The target is a DUF86 domain-containing protein from Candidatus Lokiarchaeota archaeon: MNMNRREQYQTKLNFITDKMHNLPENPNETESSIENFFQTIQTSIEASIEVIAMLCKDFDFEEGDMYANLDQLRAINVFSPEFVKEMRQLNAMRYLIRQKFTSTDENLLAEQKIVTIKILDEFVGRIDETISERLSHIK

The binder is a nanobody, a single antibody domain that meets its target mainly through three loops, CDR1 to CDR3. The starting design: QVQLVESGGGLVQAGGSLRLSCAASGFTHEIPVMAWYRQAPGKEREWVAAIILFLGSIKYADSVKGRFTISRDNAKNTVYLQMNSLKPEDTAVYYCYVIDDYPYWGQGTQVTVSA

In silico complex, binder last:
Amino acid sequence: MNMNRREQYQTKLNFITDKMHNLPENPNETESSIENFFQTIQTSIEASIEVIAMLCKDFDFEEGDMYANLDQLRAINVFSPEFVKEMRQLNAMRYLIRQKFTSTDENLLAEQKIVTIKILDEFVGRIDETISERLSHIK
Amino acid sequence: QVQLVESGGGLVQAGGSLRLSCAASGFTHEIPVMAWYRQAPGKEREWVAAIILFLGSIKYADSVKGRFTISRDNAKNTVYLQMNSLKPEDTAVYYCYVIDDYPYWGQGTQVTVSA
Repeated sequence: MNMNRREQYQTKLNFITDKMHNLPENPNETESSIENFFQTIQTSIEASIEVIAMLCKDFDFEEGDMYANLDQLRAINVFSPEFVKEMRQLNAMRYLIRQKFTSTDENLLAEQKIVTIKILDEFVGRIDETISERLSHIK
Repeated sequence: QVQLVESGGGLVQAGGSLRLSCAASGFTHEIPVMAWYRQAPGKEREWVAAIILFLGSIKYADSVKGRFTISRDNAKNTVYLQMNSLKPEDTAVYYCYVIDDYPYWGQGTQVTVSA
């Protein structure tokens, strides 16, 4: 990996981390803050999908969709089967948001925030480990 | 090879009931999201009800809350919408929306509620 590639990873991982840490405390205060909440989740998931694709390319896998890419990373033990299941479930929310799903239920918003942060924080940590342990050697 | 087969639509008098079904086949995993949307003539498609499995959540649009019930039969990969106390405003094409690896729409089933 050259310096530009590692910087590309770090930029996307920082984006995800910053978005997760800046999710609103009270997303249900206004209609616009609820919309911003879901938009933030959607863009963070999209960034993780881009990182997955970058990682597959750096392991010399053929380009696939998000689910094929996750299966390849599972097969080489970058992600556990349990974590792949969590990422697939989180990605399903992205499609639901795209179809104008909006809910003002405070319990749903709080649950979505907790689950998304948990999964994406684990994602960032696992990508950092993989780049450090496996890609500097491979290149 | 994913198929969604919707059924149960039709014509019903106000105050009546209908039960919509959406049988999903060709899926290899537990389906994380199953939802119903509807589109009335001249209006945008709108969300009605959703089961979001990994959140343990069942949610309804305010306009149907207390009248409609979404449920699923995991053994049959089928999602249902029980519609009670139907109103003319509920007249629409109802669409099943299922998300596993990819999102899929059903073909739509017409529900018409006469005054």

Residues are numbered sequentially along each chain. Every structure and every verdict below is computed by a model, and nothing has been measured at the bench.

The site on the target is a helical surface with an adjoining loop. Its middle is largely nonpolar, with Ala92, Met93, Tyr95 and Leu96 beside the polar Gln89 and Gln99. Tyr67 and Arg88 lie toward one side. On the other are Leu108, Glu111 and Gln112, with Lys100, Phe101 and Asp105 in the loop.

In the starting model, the binder's CDR1 places Val33 on Leu96 and Pro32 on Gln89 and Ala92. CDR2 contributes Ile52, Phe54, Leu55 and Lys59, the last paired with Asp105. CDR3 brings Ile99 to the nonpolar middle and Tyr102 to Asp65. From the framework, Glu44 pairs with Lys100, while Trp47 packs against Phe101.

## Round 1: Ile99→Thr

Ile99, in CDR3, rests against the target's Ala92, Tyr95 and Leu96. The replacement is threonine. My read on Ile99→Thr is a probable loss in predicted affinity, so isoleucine stays. Thr99 keeps only Tyr95, the whole pose shifts, and the binder's His29 loses its hydrogen bond to Arg88. Threonine is smaller and more polar, which probably suits this nonpolar patch less well.

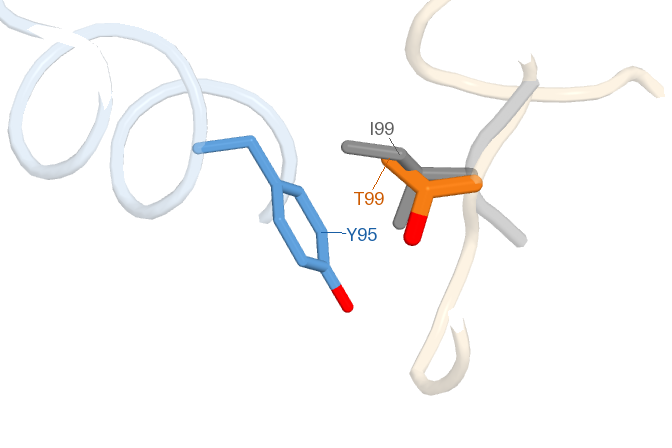
Ile99→Thr beside the target's Tyr95, with the old side chain gray, the new one orange and target residues blue. These views use one predicted model apiece and draw its polar contacts as dashes; the description keeps to bonds found in a majority of the models.

## Round 2: Leu55→Phe

Leu55, in CDR2, packs against Glu111, Gln112 and Val115 of the target. Phenylalanine takes its place. I'd call Leu55→Phe a loser for binding the target, as modelled, and leucine is kept. Phe55 touches only Val115, although neighboring Phe54 gains contact with Ile119. The larger, stiffer ring is perhaps harder to fit here than leucine.

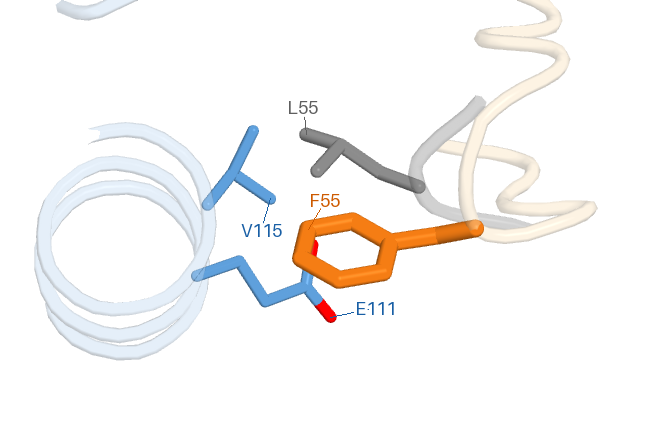
Leu55→Phe, drawn with Glu111 and Val115 of the target.

## Round 3: Asp101→Pro

Asp101, in CDR3, packs on the target's Tyr67 and hydrogen-bonds to it through its own backbone. Proline replaces it. The Asp101→Pro variant is predicted to show weaker binding than the best design so far, and aspartate remains. Pro101 still packs on Tyr67, but its backbone hydrogen bond now goes to Asn91. Elsewhere, the binder's Ser57 loses its hydrogen bond to Glu111. Proline's rigidity may disturb the loop.

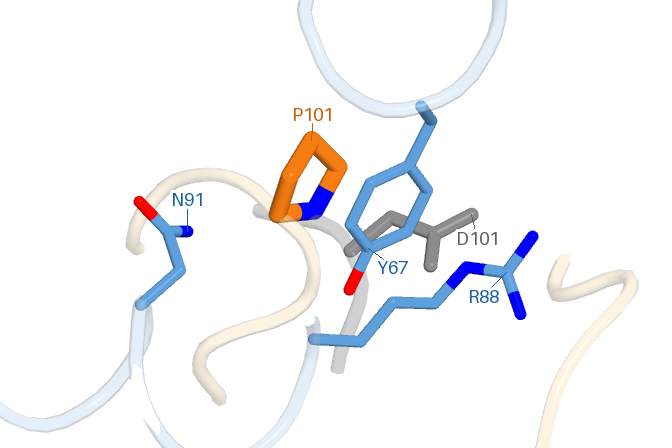
Asp101→Pro, shown with the target's Tyr67, Arg88 and Asn91.

## Round 4: Tyr102→Gly

Tyr102, near the end of CDR3, hydrogen-bonds to the target's Asp65. The replacement is glycine. With Tyr102→Gly, the predicted association of this binder with the target seems to deteriorate, so tyrosine is retained. Gly102 makes only marginal contact with Tyr95, and the binder's Tyr97 loses its hydrogen bond to that residue's backbone. Glycine has no side chain with which to replace what tyrosine offered, a likely part of the loss.

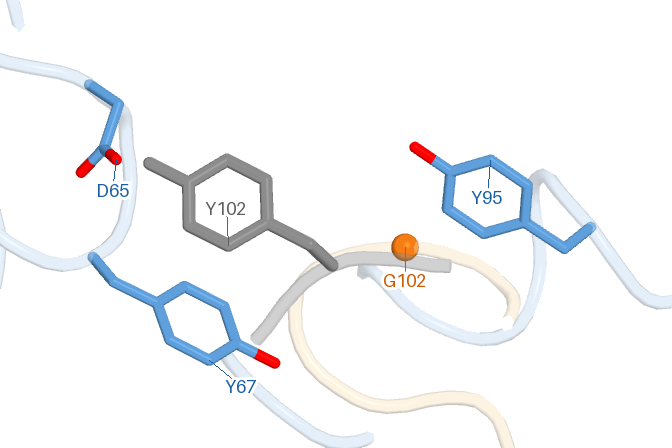
Tyr102→Gly, with Asp65, Tyr67 and Tyr95 of the target.

## Round 5: Tyr102→Arg

The same tyrosine, still bonded to Asp65, is now exchanged for arginine. My read on Tyr102→Arg is a probable gain in predicted affinity, and Arg102 is carried forward. In the new model it packs on the target's Tyr95 and the hydrogen bond to Asp65 is gone. The binder's Tyr37 and Tyr97 now hydrogen-bond to Gln99, in place of their earlier bonds to the backbones of Gln99 and Tyr95. Contacts are exchanged rather than simply added, so they don't clearly explain the gain.

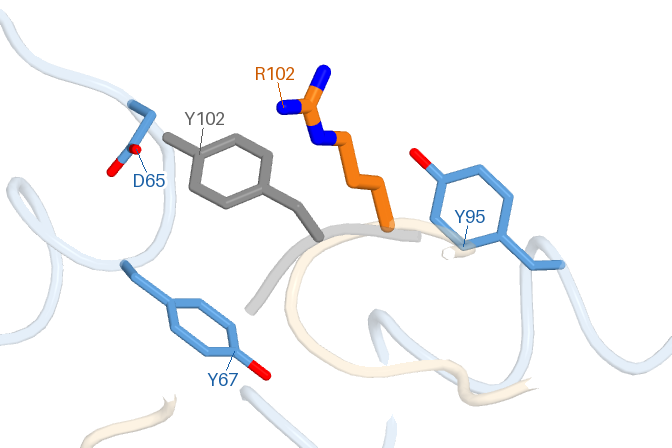
Tyr102→Arg beside the target's Asp65, Tyr67 and Tyr95.

## Round 6: Pro32→Leu

In the best design so far, Pro32 of CDR1 packs on the target's Ala92. Leucine replaces it. I'd call Pro32→Leu a winner for binding the target, by prediction, and it joins Arg102 in the best design so far. Leu32 packs on Gln89 as well as Ala92, and His29 gains a hydrogen bond to Tyr67. The longer, more flexible side chain probably helps it cover both target residues.

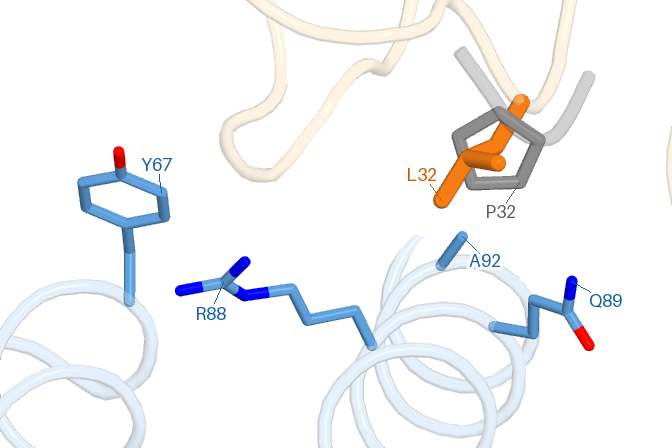
Pro32→Leu, drawn with Tyr67, Arg88, Gln89 and Ala92 of the target.

## Round 7: Leu55→Phe

This replacement returns in the new background, where Leu55 packs only on the target's Glu111. The Leu55→Phe variant will presumably show predicted binding on par with the best design so far, so the change is not adopted. Phe55 now reaches Leu108, Glu111, Gln112 and Val115. This broader contact brings no visible benefit, perhaps because the CDR2 edge contributes little.

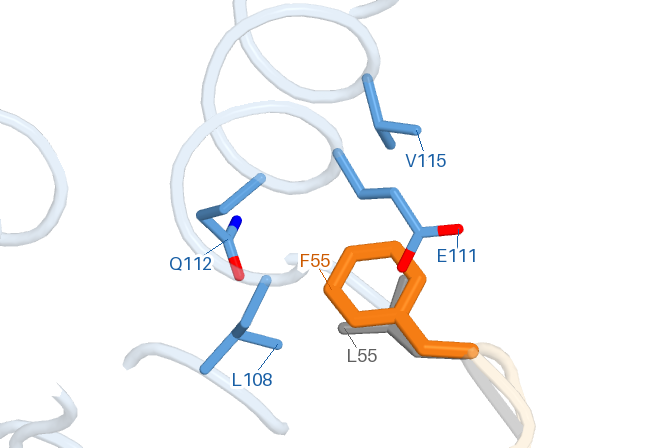
Leu55→Phe in the newer background, with the target's Leu108, Glu111, Gln112 and Val115.

## Round 8: Asp101→Leu

Asp101 now packs on the target's Tyr67 and Arg88 and forms a salt bridge with Arg88. Leucine takes its place. With Asp101→Leu, the predicted association of this binder with the target seems to hold, and aspartate stays. Leu101 packs on the same pair without the salt bridge, while His29 loses its hydrogen bond to Tyr67. The charge pairing probably adds little here.

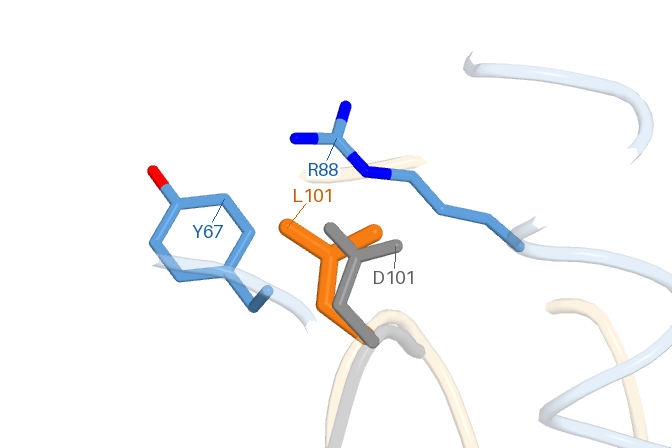
Asp101→Leu beside Tyr67 and Arg88 of the target.

## Round 9: Arg102→Met

Arg102 now forms a salt bridge with the target's Asp65 and packs on Tyr67. Methionine replaces it. My read on Arg102→Met is probably no real difference in predicted affinity, so arginine remains. Met102 only grazes Tyr95, though the binder's Ile99 gains contact with Leu96. Losing the salt bridge costs nothing visible, which suggests that arginine's charge is not essential at this position.

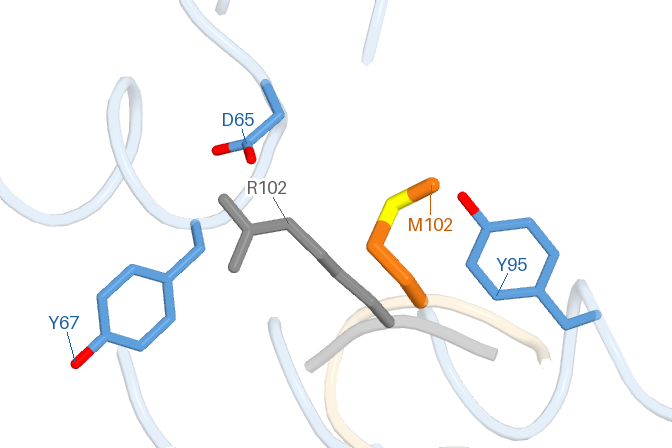
Arg102→Met, shown with the target's Asp65, Tyr67 and Tyr95.

## Round 10: Leu32→Asn

Leu32 packs on the target's Gln89 and Ala92. Asparagine is the replacement. I'd call Leu32→Asn neutral for binding the target, as computed, and leucine is kept. Asn32 packs on the same two residues. Since a polar side chain does as well, covering this pair probably matters more than being greasy.

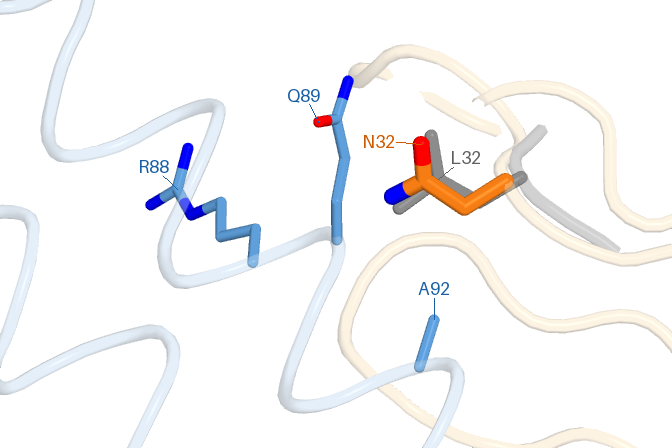
Leu32→Asn, with Arg88, Gln89 and Ala92 of the target.

## Round 11: Ser57→Asn

Ser57, in CDR2, only just reaches the target's Leu108. It gives way to asparagine. The Ser57→Asn variant will presumably show predicted binding on par with the best design so far, and this tie leaves serine in place. The larger Asn57 does pack on Leu108, but a polar side chain probably gains little from a nonpolar neighbor.

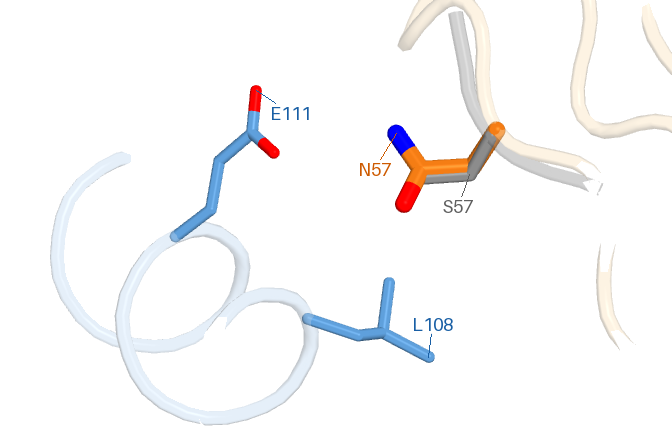
Ser57→Asn beside the target's Leu108 and Glu111.

## Round 12: Asp101→Asn

Asp101, still packed on Tyr67 and Arg88 and paired with the latter, becomes asparagine, similar in size but uncharged. With Asp101→Asn, the predicted association of this binder with the target seems to hold, and aspartate stays. Asn101 keeps only Tyr67, and the binder's Glu30 loses its salt bridge with Lys85. Neither charge pair appears to carry much weight.

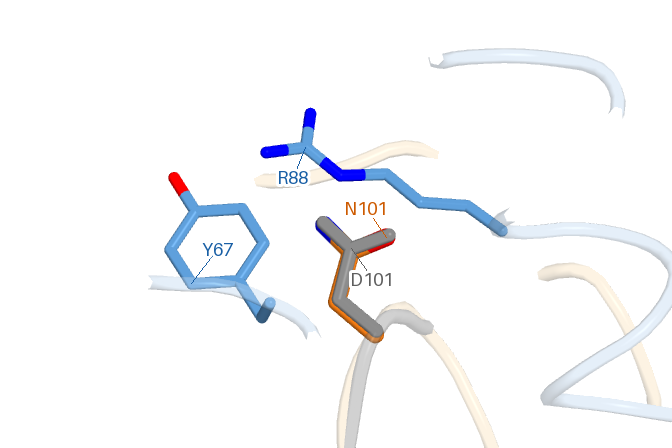
Asp101→Asn, drawn with Tyr67 and Arg88 of the target.

## Round 13: Lys59→Arg

Lys59, in CDR2, packs on the target's Phe101, Asp105 and Leu108 and forms a salt bridge with Asp105. Arginine replaces it. My read on Lys59→Arg is probably no real difference in predicted affinity, so lysine remains. Arg59 reproduces every one of these contacts, as might be expected when one long, positively charged side chain replaces another.

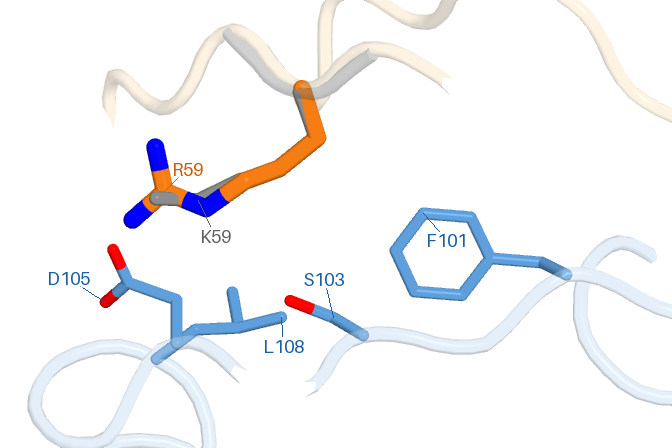
Lys59→Arg, shown with the target's Phe101, Ser103, Asp105 and Leu108.

## Round 14: Asp101→Tyr

Asp101, with its packing on Tyr67 and Arg88 and its salt bridge, is exchanged for tyrosine. I'd call Asp101→Tyr neutral for binding the target, as modelled, and it is not carried forward. Tyr101 packs on Tyr67 alone. The binder's Glu30, Leu55 and Arg102 lose contacts with Lys85, Glu111 and Tyr67 respectively. Contact between the two aromatic rings may offset some of this.

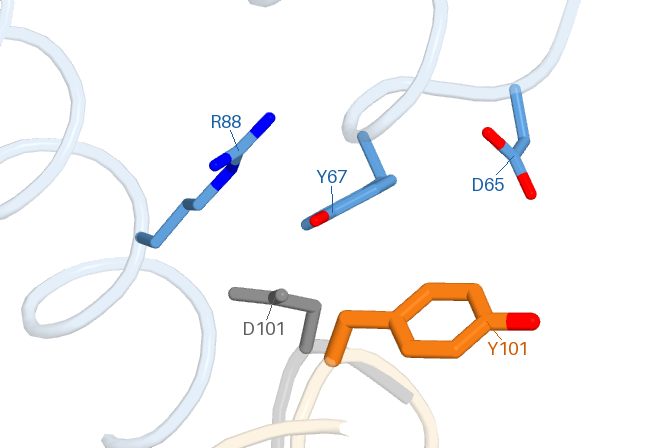
Asp101→Tyr beside Asp65, Tyr67 and Arg88 of the target.

## Round 15: Phe54→Met

Phe54, in CDR2, packs on the target's Gln89 and Met93. Methionine takes its place. The Phe54→Met variant will presumably show predicted binding on par with the best design so far, and after this tie phenylalanine stays. Met54 adds Leu90 and Val115, while Lys59 loses its packing on Phe101 and Asp105. Both side chains are large and nonpolar, which probably explains why either is tolerated.

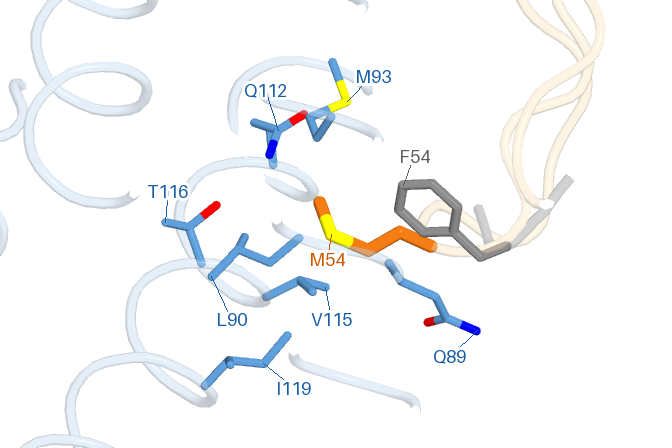
Phe54→Met, with the target's Gln89, Leu90, Met93, Gln112, Val115, Thr116 and Ile119.

## Round 16: Val33→Gly

Val33, in CDR1, packs on the target's Leu96. Glycine replaces it. With Val33→Gly, the predicted association of this binder with the target seems to deteriorate badly, and valine is kept. The model no longer settles on a convincing placement, so there are no new contacts to interpret. Losing the nonpolar side chain that meets Leu96 is the likely cause.

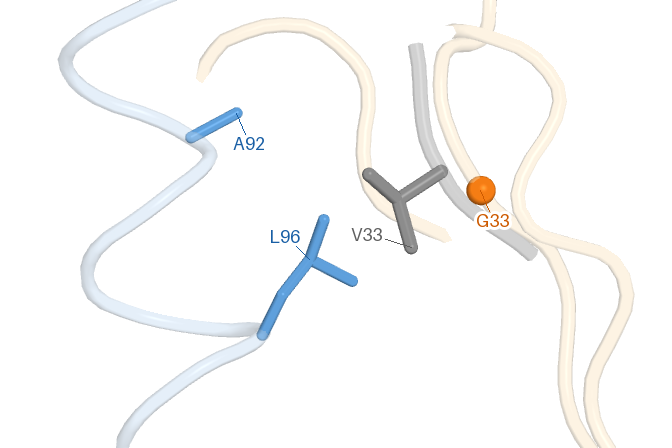
Val33→Gly, drawn with Ala92 and Leu96 of the target.

## Round 17: Asp100→Ser

Asp100, in CDR3, makes only a marginal contact with the target's Ala92. Serine replaces it. My read on Asp100→Ser is a probable gain in predicted affinity, and Ser100 joins Leu32 and Arg102 in the best design so far. Its backbone hydrogen-bonds to Tyr67, and Ile99 gains contact with Leu96. However, His29 loses its hydrogen bond to Tyr67, and Glu30 its salt bridge with Lys85. Serine's smaller, uncharged side chain may suit the loop better, but the contacts don't settle it.

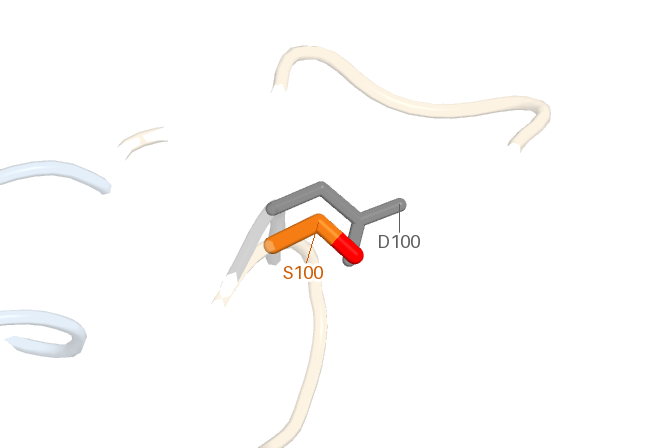
Asp100→Ser, where no target residue lies close enough to be drawn.

## Round 18: Pro103→Arg

Pro103, at the end of CDR3, packs on the target's Tyr95. Arginine is the replacement. I'd call Pro103→Arg a clear loser for binding the target, with a large predicted drop, and proline stays. Arg103 still packs on Tyr95, but Ser100 loses its backbone hydrogen bond to Tyr67. A long, charged side chain probably fits poorly where compact proline sat, though the contacts alone don't account for so large a fall.

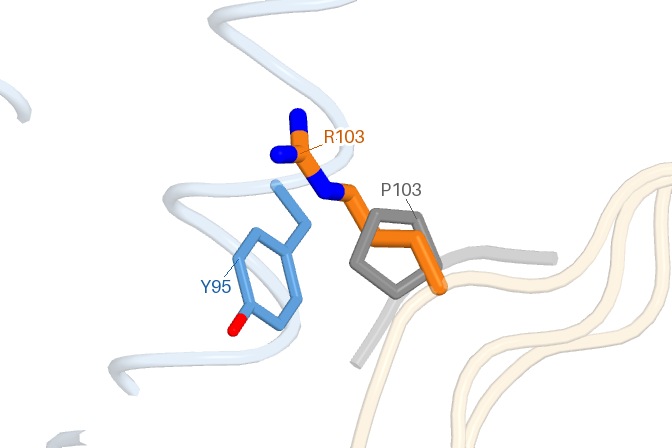
Pro103→Arg beside the target's Tyr95.

## The design that results

The overall best is the design from round 17, which differs from the start by Pro32→Leu + Asp100→Ser + Tyr102→Arg: QVQLVESGGGLVQAGGSLRLSCAASGFTHEILVMAWYRQAPGKEREWVAAIILFLGSIKYADSVKGRFTISRDNAKNTVYLQMNSLKPEDTAVYYCYVISDRPYWGQGTQVTVSA

Its predicted binding is far stronger than the starting design's, and its interface is modelled with confidence. Arg102 makes no notable contact in this last model, so its benefit remains unexplained.

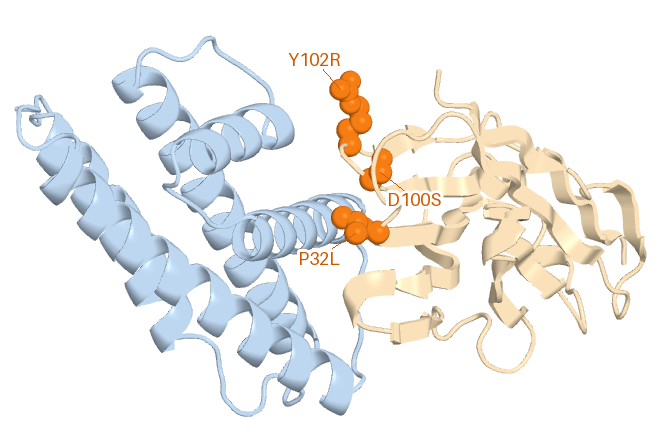
The whole final complex, with the target pale blue, the binder pale orange and the side chains that differ from the start as orange spheres.

## What this target wants from a binder

The predictions favor filling the nonpolar middle first. Val33 belongs against Leu96, where glycine is to be avoided, and Ile99 should stay nonpolar, since threonine is predicted to weaken binding. Position 54 wants a large nonpolar side chain, either phenylalanine or methionine. Position 32 favors leucine over proline, with asparagine an equal alternative that also covers Gln89 and Ala92.

Late CDR3 calls for more care. Position 103 should keep its proline rather than take arginine. Position 102 favors arginine over tyrosine, methionine matches arginine, and glycine is best avoided. Serine is preferred to aspartate at position 100. Position 101 accepts aspartate, asparagine, leucine or tyrosine in the improved background, but proline was predicted to hurt in the original one.

At the CDR2 edge, position 59 wants a long positive side chain near Asp105; lysine and arginine serve equally. Position 57 accepts serine or asparagine. Phenylalanine at position 55 is predicted to hurt in the starting design but not in the later one, so that lesson depends on its surroundings. Tyr37, Glu44 and Trp47 hold contacts in the final model, but no replacement tests them; keeping them is a cautious choice rather than a demonstrated need.